# Tuning a minibinder against sarcosine oxidase subunit gamma

The target is the gamma subunit of sarcosine oxidase from Pseudodonghicola, or possibly one domain of it. The site is mostly loops, with a little helix and strand.

Target sequence: MRDDSHKWDVPQNFSAPLAGPGVTISRIIPDRQTLISAPDILARTPGAAGWPDRAAGDSYTLCLRRDRVLEVNGPARTDGWDGQQAVSDITDGLTIFEITGPRAMELIRRGAEISDALPSRSAVRQAFGLEVILCRRQDALRLHVARTEAQALRKQLADHITLM

Starting binder, 91 residues: GSYEYSLPKFYEIVGKLVKEKGVDIENWKAIEDFAEEVRKELASLPSKYPNMKVEPVRGEEPDELFLKLTDIKTGYTFFVDLALLVEMQKQ

Computed backbone of the complex, before any changes:
Amino acid sequence: MRDDSHKWDVPQNFSAPLAGPGVTISRIIPDRQTLISAPDILARTPGAAGWPDRAAGDSYTLCLRRDRVLEVNGPARTDGWDGQQAVSDITDGLTIFEITGPRAMELIRRGAEISDALPSRSAVRQAFGLEVILCRRQDALRLHVARTEAQALRKQLADHITLM
Amino acid sequence: GSYEYSLPKFYEIVGKLVKEKGVDIENWKAIEDFAEEVRKELASLPSKYPNMKVEPVRGEEPDELFLKLTDIKTGYTFFVDLALLVEMQKQ
């Protein structure tokens, strides 16, 4: 099974950070990312962070929709339906880029109409023509993006850094 | 800092007050009065919320209603989904 199209679906090594004036972009490799879907999930996860809330610590939960959250570095769970919720281990399905530095938000705004003055329940945003999950951690911003879109997002970020 | 770990705690505090006092989220004055109750509760805690500003704000969607909690000393801001907490009290 040799198919050159598969090479486009496997991101290159992103271990080297991108750097520009006032901004650094690094790949974060989490221990776990878990999607959990249920009609009542927000009632069972109060404090799931939307935008522009800050996620705290290395383990946190993001609100994607009223019925869907993303646990980052949460407990191990069995995939599938358990009678109350659908669980999916998506650890390798989402790539995380972390943007640090005083111009981090400036970089994001080059590719997204995003305000941190109006809150939203949802951390899901459109940025650089892609769907991302955007959250704050401490003084950093994180973008979670589908693995198959990670190279495109990284290139967009790199290109925009050169224009800053 | 400890404020980075406080969003679930703020949901716990505000959620308890919603359960105990209720709030008519169709009435902006009632929402403002409730926000003042939240401010008083936070200021009464021994463990470090004496200078929080609490104000109601709408969210990006028309049905979203939050309490914006701001630490006046640091400027750090947290948003507690009040409409969600009220909805949870129906059941």
């Amino acid at each position: 099974m040799r198919d050159d199209s598969h090479k486009w679906d496997v991101p290159q090594n992103f271990s080297a950070p991108l750097a520009g004036p006032g901004v650094t972009i690094s790949r974060i490799i989490p221990d776990r990312q878990t999607l959990i879907s249920a009609p009542d999930i927000l009632a069972r996860t109060p404090g799931a962070a939307g935008w522009p809330d800050r996620a705290a610590g290395d383990s946190y939960t993001l609100c994607l929709r009223r019925d869907r959250v993303l646990e980052v570095n949460g407990p191990a769970r069995t995939d599938g339906w358990d009678g109350q919720q659908a669980v999916s281990d998506i650890t390798d399905g989402l790539t995380i880029f972390e943007i640090t530095g005083p111009r981090a938000m400036e970089l994001i705004r080059r590719g997204a109409e995003i305000s941190d003055a109006l809150p939203s329940r949802s951390a899901v945003r459109q940025a650089f023509g892609l769907e991302v999950i955007l959250c704050r951690r401490q003084d950093a911003l994180r973008l979670h993006v589908a693995r198959t879109e990670a190279q495109a997002l990284r290139k967009q970020l790199a290109d925009h850094i050169t224009l800053m | 800092g400890s404020y980075e770990y406080s969003l679930p705690k703020f949901y716990e505090i505000v959620g308890k007050l919603v359960k105990e006092k209720g709030v008519d989220i169709e009435n902006w004055k009632a929402i403002e009065d409730f926000a003042e109750e939240v401010r008083k509760e936070l200021a009464s805690l021994p463990s470090k919320y004496p200078n929080m500003k609490v104000e109601p704000v709408r969210g990006e969607e028309p049905d979203e209603l939050f309490l914006k909690l701001t630490d006046i000393k640091t400027g750090y801001t947290f948003f507690v989904d009040l409409a969600l907490l009220v909805e949870m009290q129906k059941q």

At the start, the binder's first helix lies against target Pro46, Gly47, Ala49 and Asp53. Its strands and a connecting loop cover target Pro119 to Arg121, and its third helix meets target Leu42, Ala43 and Arg66. All structures and binding outcomes here are computed predictions, not measurements. Every change is in the binder, and target residues are labelled as such.

## 1. Glu64Trp/Phe66Gln/Met88Val

These changes are expected to weaken the complex greatly. Glu64 normally hydrogen-bonds to the backbone of target Arg121, Phe66 covers target Pro119 and Ser120, and Met88 meets target Ala43. The variant has no reliable docked position, so no single culprit can be named. The starting design stays.

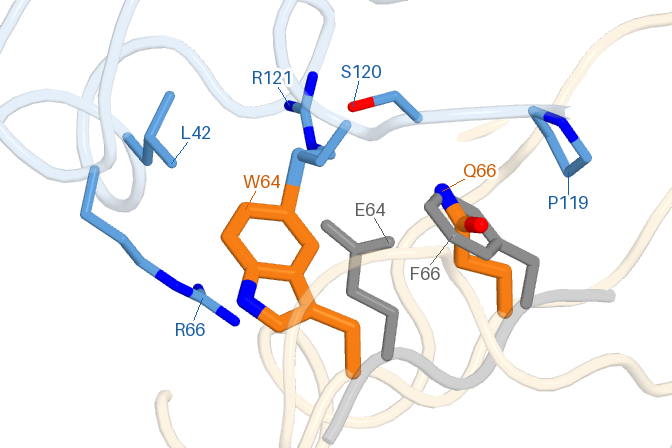
Glu64Trp and Phe66Gln near target Pro119, Ser120 and Arg121, with old side chains gray, new ones orange and target residues blue. Each close-up shows one of several predicted models, with close polar atoms joined by dashes; the discussion ignores those that don't recur across predictions.

## 2. Glu4Asn/Ser44Gly/Gln89Met

Against the starting design, this variant roughly ties on predicted affinity. None of these positions holds a steady target contact before or after, which probably explains the tie. The changes are dropped.

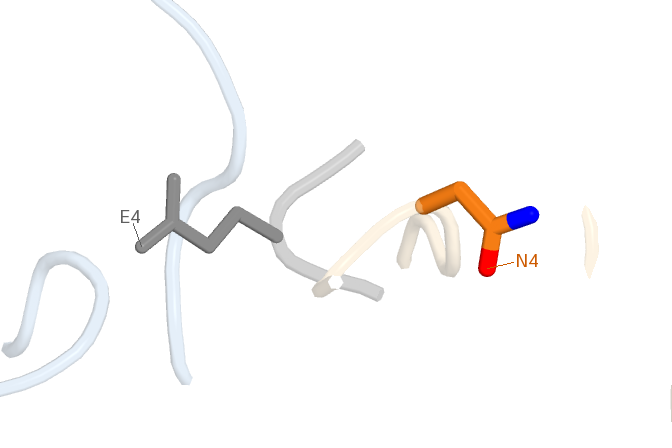
Glu4Asn, with the old binder overlaid on the new pose and no target residue close enough to draw.

## 3. Arg58Lys/Thr77Glu/Phe79Tyr

According to the prediction, this variant binds better, and all three changes carry forward. In the third strand, Tyr79 keeps phenylalanine's packing against target Pro52, Asp53 and Pro119, plus its backbone hydrogen bond to that aspartate. Glu77 now grazes target Arg54, perhaps adding some charge attraction, while Lys58 stays as peripheral as arginine. The contacts don't clearly explain the gain.

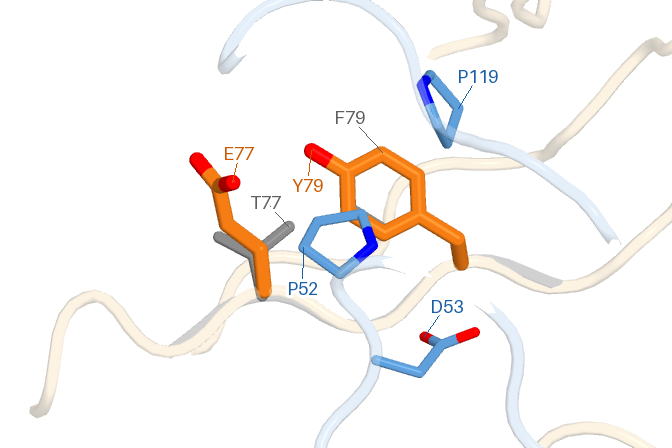
Phe79Tyr and Thr77Glu with target Pro52, Asp53 and Pro119.

## 4. Leu7Gln/Pro8Met/Glu60Lys

The predicted call here is reduced binding. Loop residue Glu60 forms a salt bridge with target Arg125, and lysine puts a like charge there instead, a plausible penalty. Gln7 also trades leucine's packing for hydrogen bonds to target Asp53 and Arg54, while Met8 finds no steady partner.

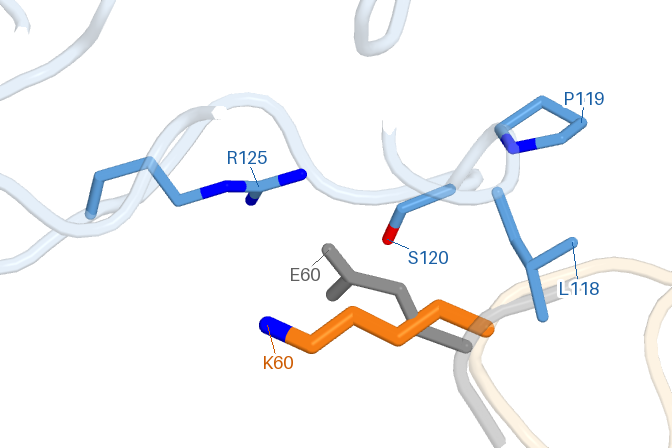
Glu60Lys with target Leu118, Pro119, Ser120 and Arg125.

## 5. Leu7Ile/Tyr11His/Glu64Gln/Leu84Ser

When these changes enter the best design so far, modelled binding declines sharply. Ile7, His11 and Gln64 keep their predecessors' contacts. Ser84 gives up packing against target Leu42 for a hydrogen bond to target Arg121. Losing that hydrophobic contact may matter, but the contacts hardly explain so large a drop.

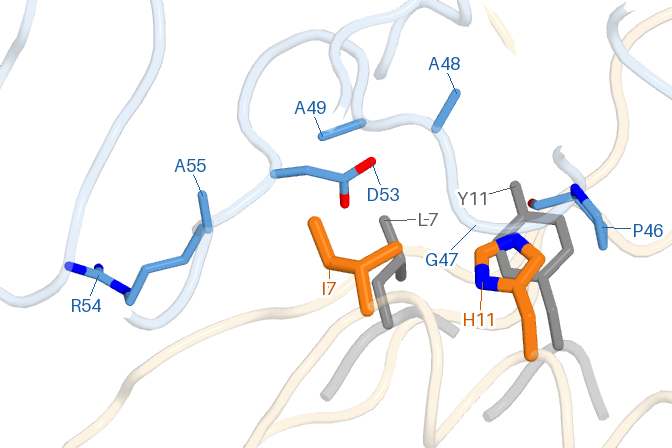
Leu7Ile and Tyr11His with target Pro46, Gly47, Ala49, Asp53 and Arg54.

## 6. Leu69Phe/Leu82Ile/Ala83Asp/Leu84Val

This set is expected to strengthen the complex, and all four changes are kept. In the third helix, Ala83 has no steady partner, whereas aspartate forms salt bridges with target Arg66 and Arg121. That is the likeliest source of the gain, though it isn't tested alone. Val84 still meets target Leu42, and positions 69 and 82 stay off the interface.

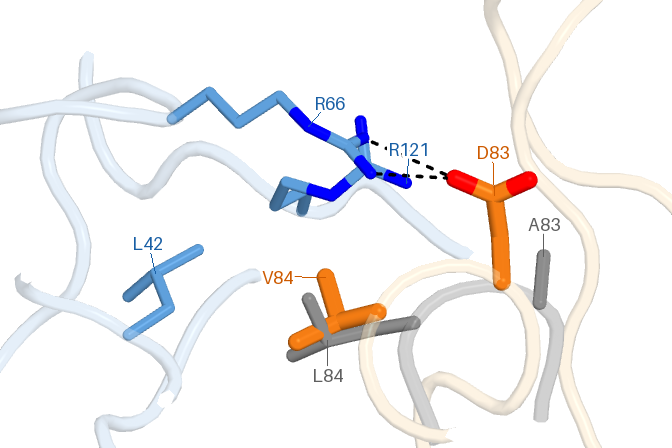
Leu84Val and Ala83Asp with target Leu42, Arg66 and Arg121.

## 7. Pro8Ile/Glu64Trp/Tyr79Phe/Val84Ala

Against the best design so far, this variant loses heavily on predicted affinity. All four original residues touch the target, and the variant cannot be placed with confidence. Glu64Trp is shared with variant 1, which suggests that a bulky ring fits poorly beside target Ser120 and Arg121.

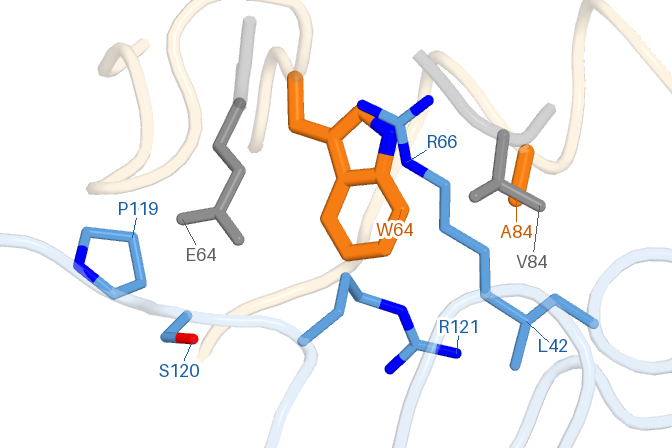
Glu64Trp and Val84Ala with target Leu42, Arg66, Ser120 and Arg121.

## 8. Glu26Lys/Ala43Thr/Asp83Glu

The prediction has this variant binding better, making it the best design so far with all three changes. Glu83 keeps both salt bridges, to target Arg66 and Arg121, and its extra methylene may let it reach them more comfortably. Binder positions 26 and 43 make no steady target contact, though indirect effects remain possible.

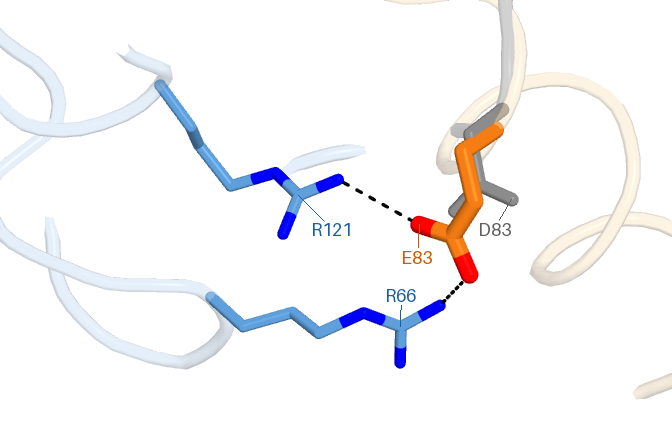
Asp83Glu with target Arg66 and Arg121.

## 9. Tyr79Phe/Asp81Met/Glu83Ser

This time the predicted call is greatly reduced binding. Met81 rests against target Arg121 but cannot replace aspartate's salt bridge, and Ser83 loses both of glutamate's. Phe79 keeps tyrosine's contacts, so stripping the acids from this basic patch is the likelier cause.

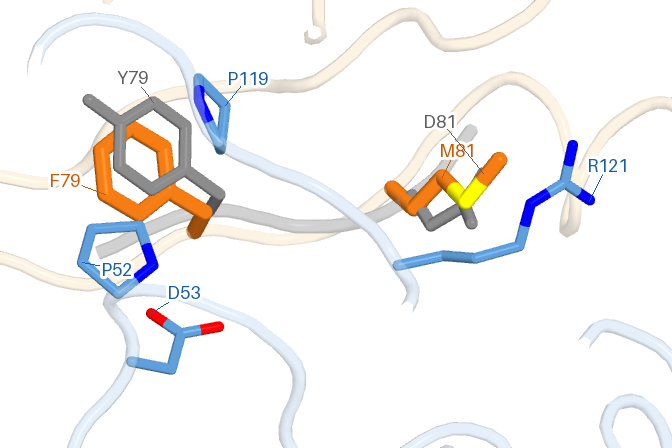
Tyr79Phe and Asp81Met with target Pro52, Asp53, Pro119 and Arg121.

## 10. Leu7Tyr/Gly59Met/Val84Glu

With these changes, computed binding falls steeply, and no trustworthy pose emerges. Tyrosine might crowd the spot where Leu7 meets target Gly47 and Ala49, and Glu84 would put a charge against hydrophobic target Leu42. Replacing Gly59 could also strain its loop. All three explanations are guesses.

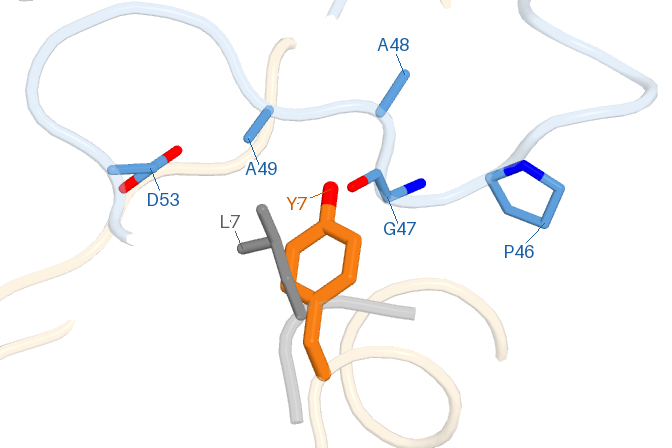
Leu7Tyr, overlaid on the earlier design's pose, with target Pro46, Gly47, Ala49 and Asp53.

## 11. Glu4Met/Gly59Ala/Phe66Leu/Gln91Leu

Expect a weaker complex from this set. Phe66, in the second strand, spans target Pro119 to Arg121, but the smaller leucine misses the arginine. Binder Val57 also slips off target Pro119. Thinner coverage of this target loop may outweigh Met4's new contact with target Ala56.

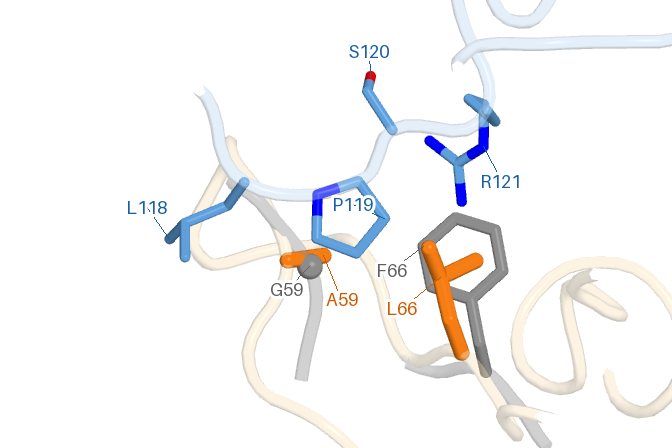
Phe66Leu and Gly59Ala with target Leu118 through Arg121.

## 12. Glu60Ile/Phe78Asn/Val84Trp/Met88Lys

This variant loses to the best design so far on predicted affinity. Ile60 keeps the backbone hydrogen bond to target Pro119 but cannot pair with target Arg125. Trp84 spreads onto target Ala43 and Pro46, and Asn78 bonds to the backbone of target Arg54. However, Lys88 surrenders most of methionine's packing, and Glu83 loses its bridge to target Arg121.

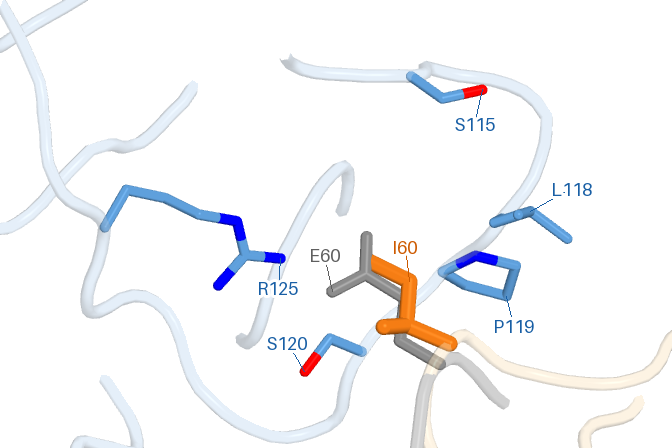
Glu60Ile with target Leu118, Pro119, Ser120 and Arg125.

## 13. Phe10Asn/Val18Ile/Tyr79Phe

According to the prediction, this variant binds worse. Phe79 matches tyrosine's contacts, and positions 10 and 18 have no steady ones, so the interface explains little. Polar Asn10 may unsettle the first helix, which would fit Pro8 losing touch with target Gly47.

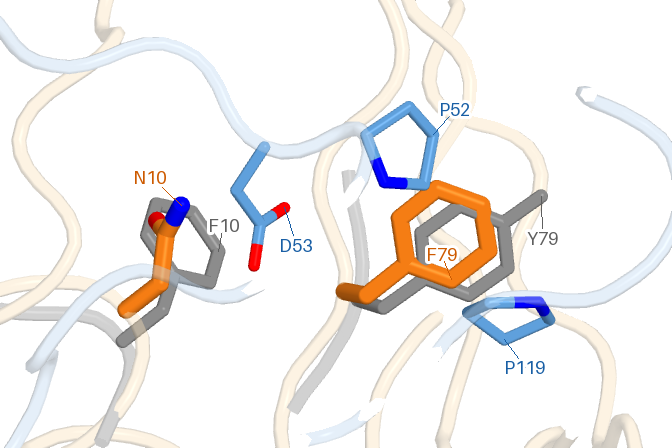
Tyr79Phe and Phe10Asn with target Pro52, Asp53 and Pro119.

## 14. Ser2Thr/Glu4Tyr/Asp81Ser/Glu83Asn

The computed verdict is much weaker binding. As in variant 9, neutral residues at 81 and 83 forfeit those positions' salt bridges to target Arg121 and Arg66, probably the main cost. Thr2 also loses serine's hydrogen bond to target Gln138, although Tyr4 now leans on that residue.

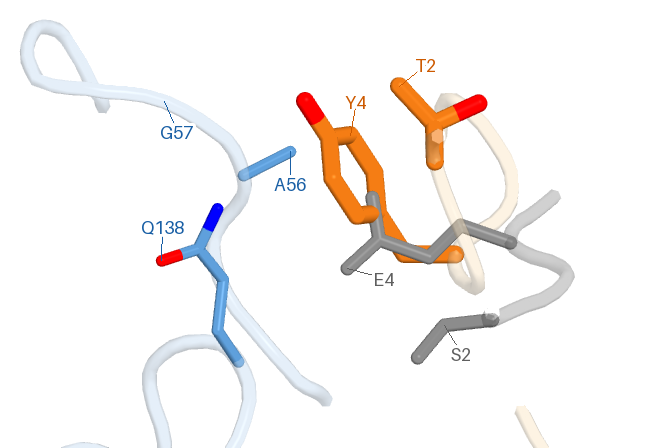
Glu4Tyr and Ser2Thr with target Ala56, Gly57 and Gln138.

## 15. Ser2Ala/Glu60Ala/Asp63Trp/Met88Arg

When these changes are introduced, predicted binding declines. Ala60 loses the salt bridge to target Arg125, and Trp63 exchanges one with target Arg121 for packing against target Arg66. Ala2 lets go of target Gln138, and Arg88 retains only target Ala43. The lost charge pairs are plausible causes, but none is isolated.

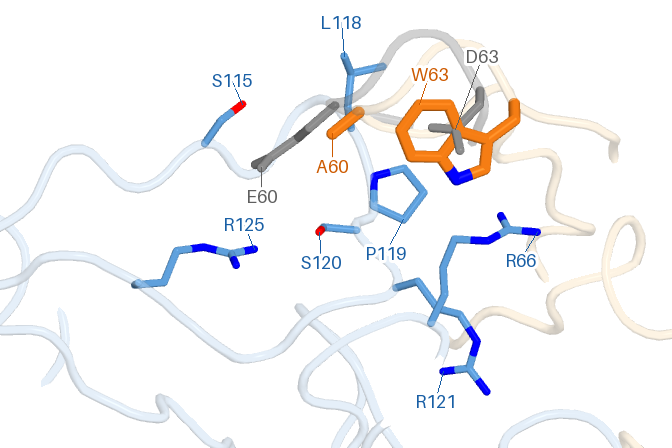
Glu60Ala and Asp63Trp with target Arg66, Pro119, Arg121 and Arg125.

## 16. Pro8Ile/Tyr11Gln/Glu60Trp/Glu77Asp

This combination is expected to weaken the complex. Trp60 preserves glutamate's packing and backbone hydrogen bond but lacks its salt bridge, again suggesting that the charge matters. Gln11 also replaces tyrosine's packing over target Pro46 and Gly47 with a hydrogen bond to the glycine's backbone.

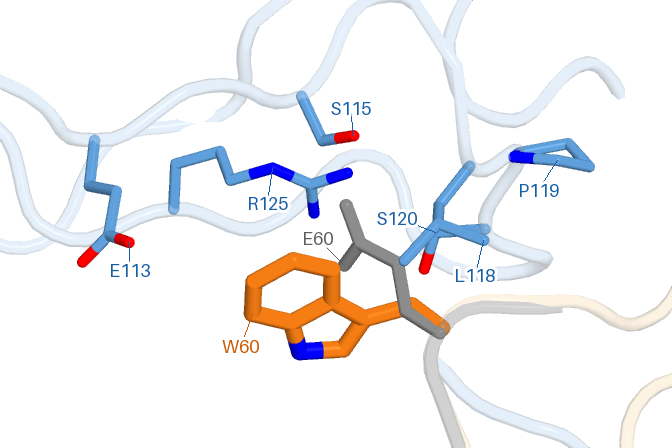
Glu60Trp with target Leu118, Pro119, Ser120 and Arg125.

## 17. Leu45Asn/Lys58Arg/Tyr79Phe/Val84Leu

Against the best design so far, this variant loses badly on modelled affinity. Phe79 drops its contacts with target Asp53, Leu84 lacks valine's contact with target Arg121, and Leu7 and Pro8 come off target Gly47. Phenylalanine keeps those aspartate contacts in other variants, so the missing hydroxyl alone is an unlikely explanation.

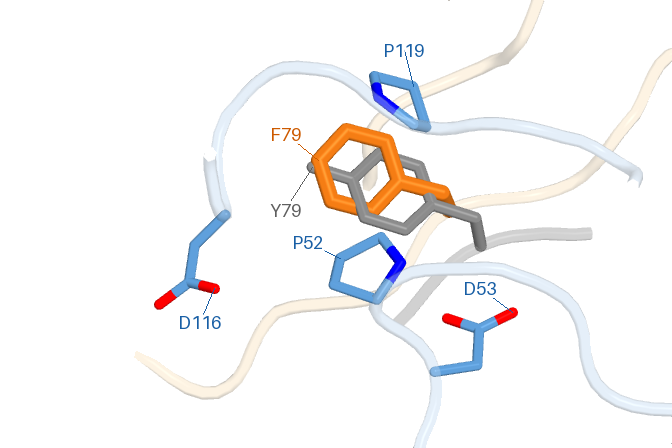
Tyr79Phe with target Pro52, Asp53, Asp116 and Pro119.

## 18. Tyr76Phe/Glu83Ser/Val84Leu

The prediction has this variant binding worse than the best design so far. Phe76 still lies against target Arg54, but Ser83 offers only a hydrogen bond to target Arg121 in place of glutamate's salt bridges, and Leu84 again misses that arginine. Binder Glu87 picks up target Arg66, apparently without making up the difference.

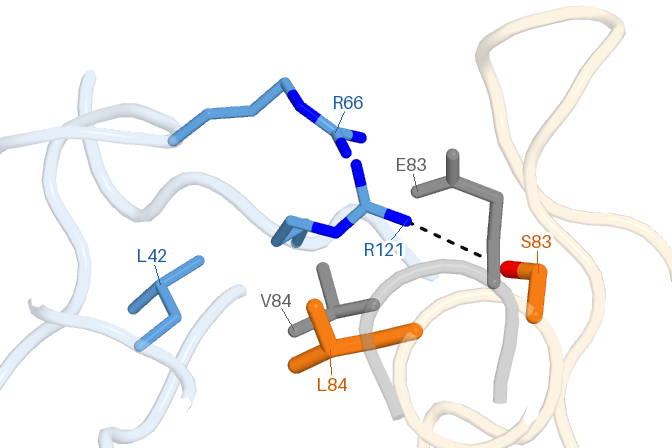
Val84Leu and Glu83Ser with target Leu42, Arg66 and Arg121.

## What this target wants from a binder

The best design overall is variant 8, which also carries the changes from variants 3 and 6, with position 83 ending as glutamate. It is predicted to bind far better than the start, with a confidently modelled interface.

Final sequence: GSYEYSLPKFYEIVGKLVKEKGVDIKNWKAIEDFAEEVRKELTSLPSKYPNMKVEPVKGEEPDELFLKFTDIKTGYEFYVDIEVLVEMQKQ

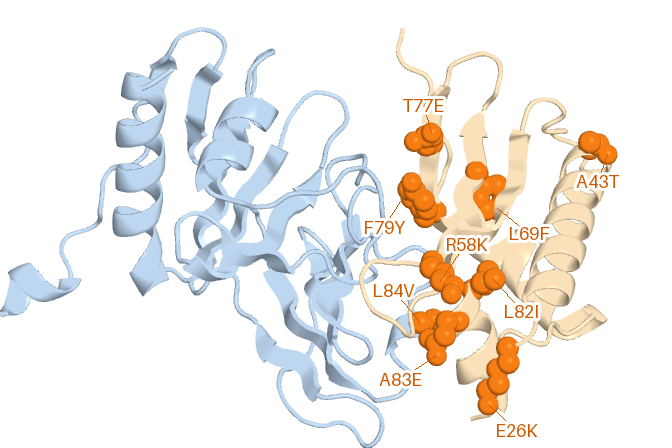
The final complex, with the target pale blue, the binder pale orange and side chains that differ from the start as orange spheres.

The predictions chiefly favor acidic side chains facing the target's arginines. Glu83 pairs with target Arg66 and Arg121, Asp81 and Asp63 with target Arg121, and Glu60 with target Arg125.

Around those charges, they favor aromatic rings over the target's proline-containing loops, supplied by Tyr11, Phe66 and Tyr79. Moderately sized hydrophobic residues complete the packing, with Leu7 by target Gly47, Val57 on target Pro119, and Val84 and Met88 on target Leu42.

The predictions disfavor removing the acids at 60, 81 or 83, placing tryptophan at 64, and making 84 polar or much bulkier. Because every variant combines several changes, these preferences are inferences, firmest where the same pattern recurs.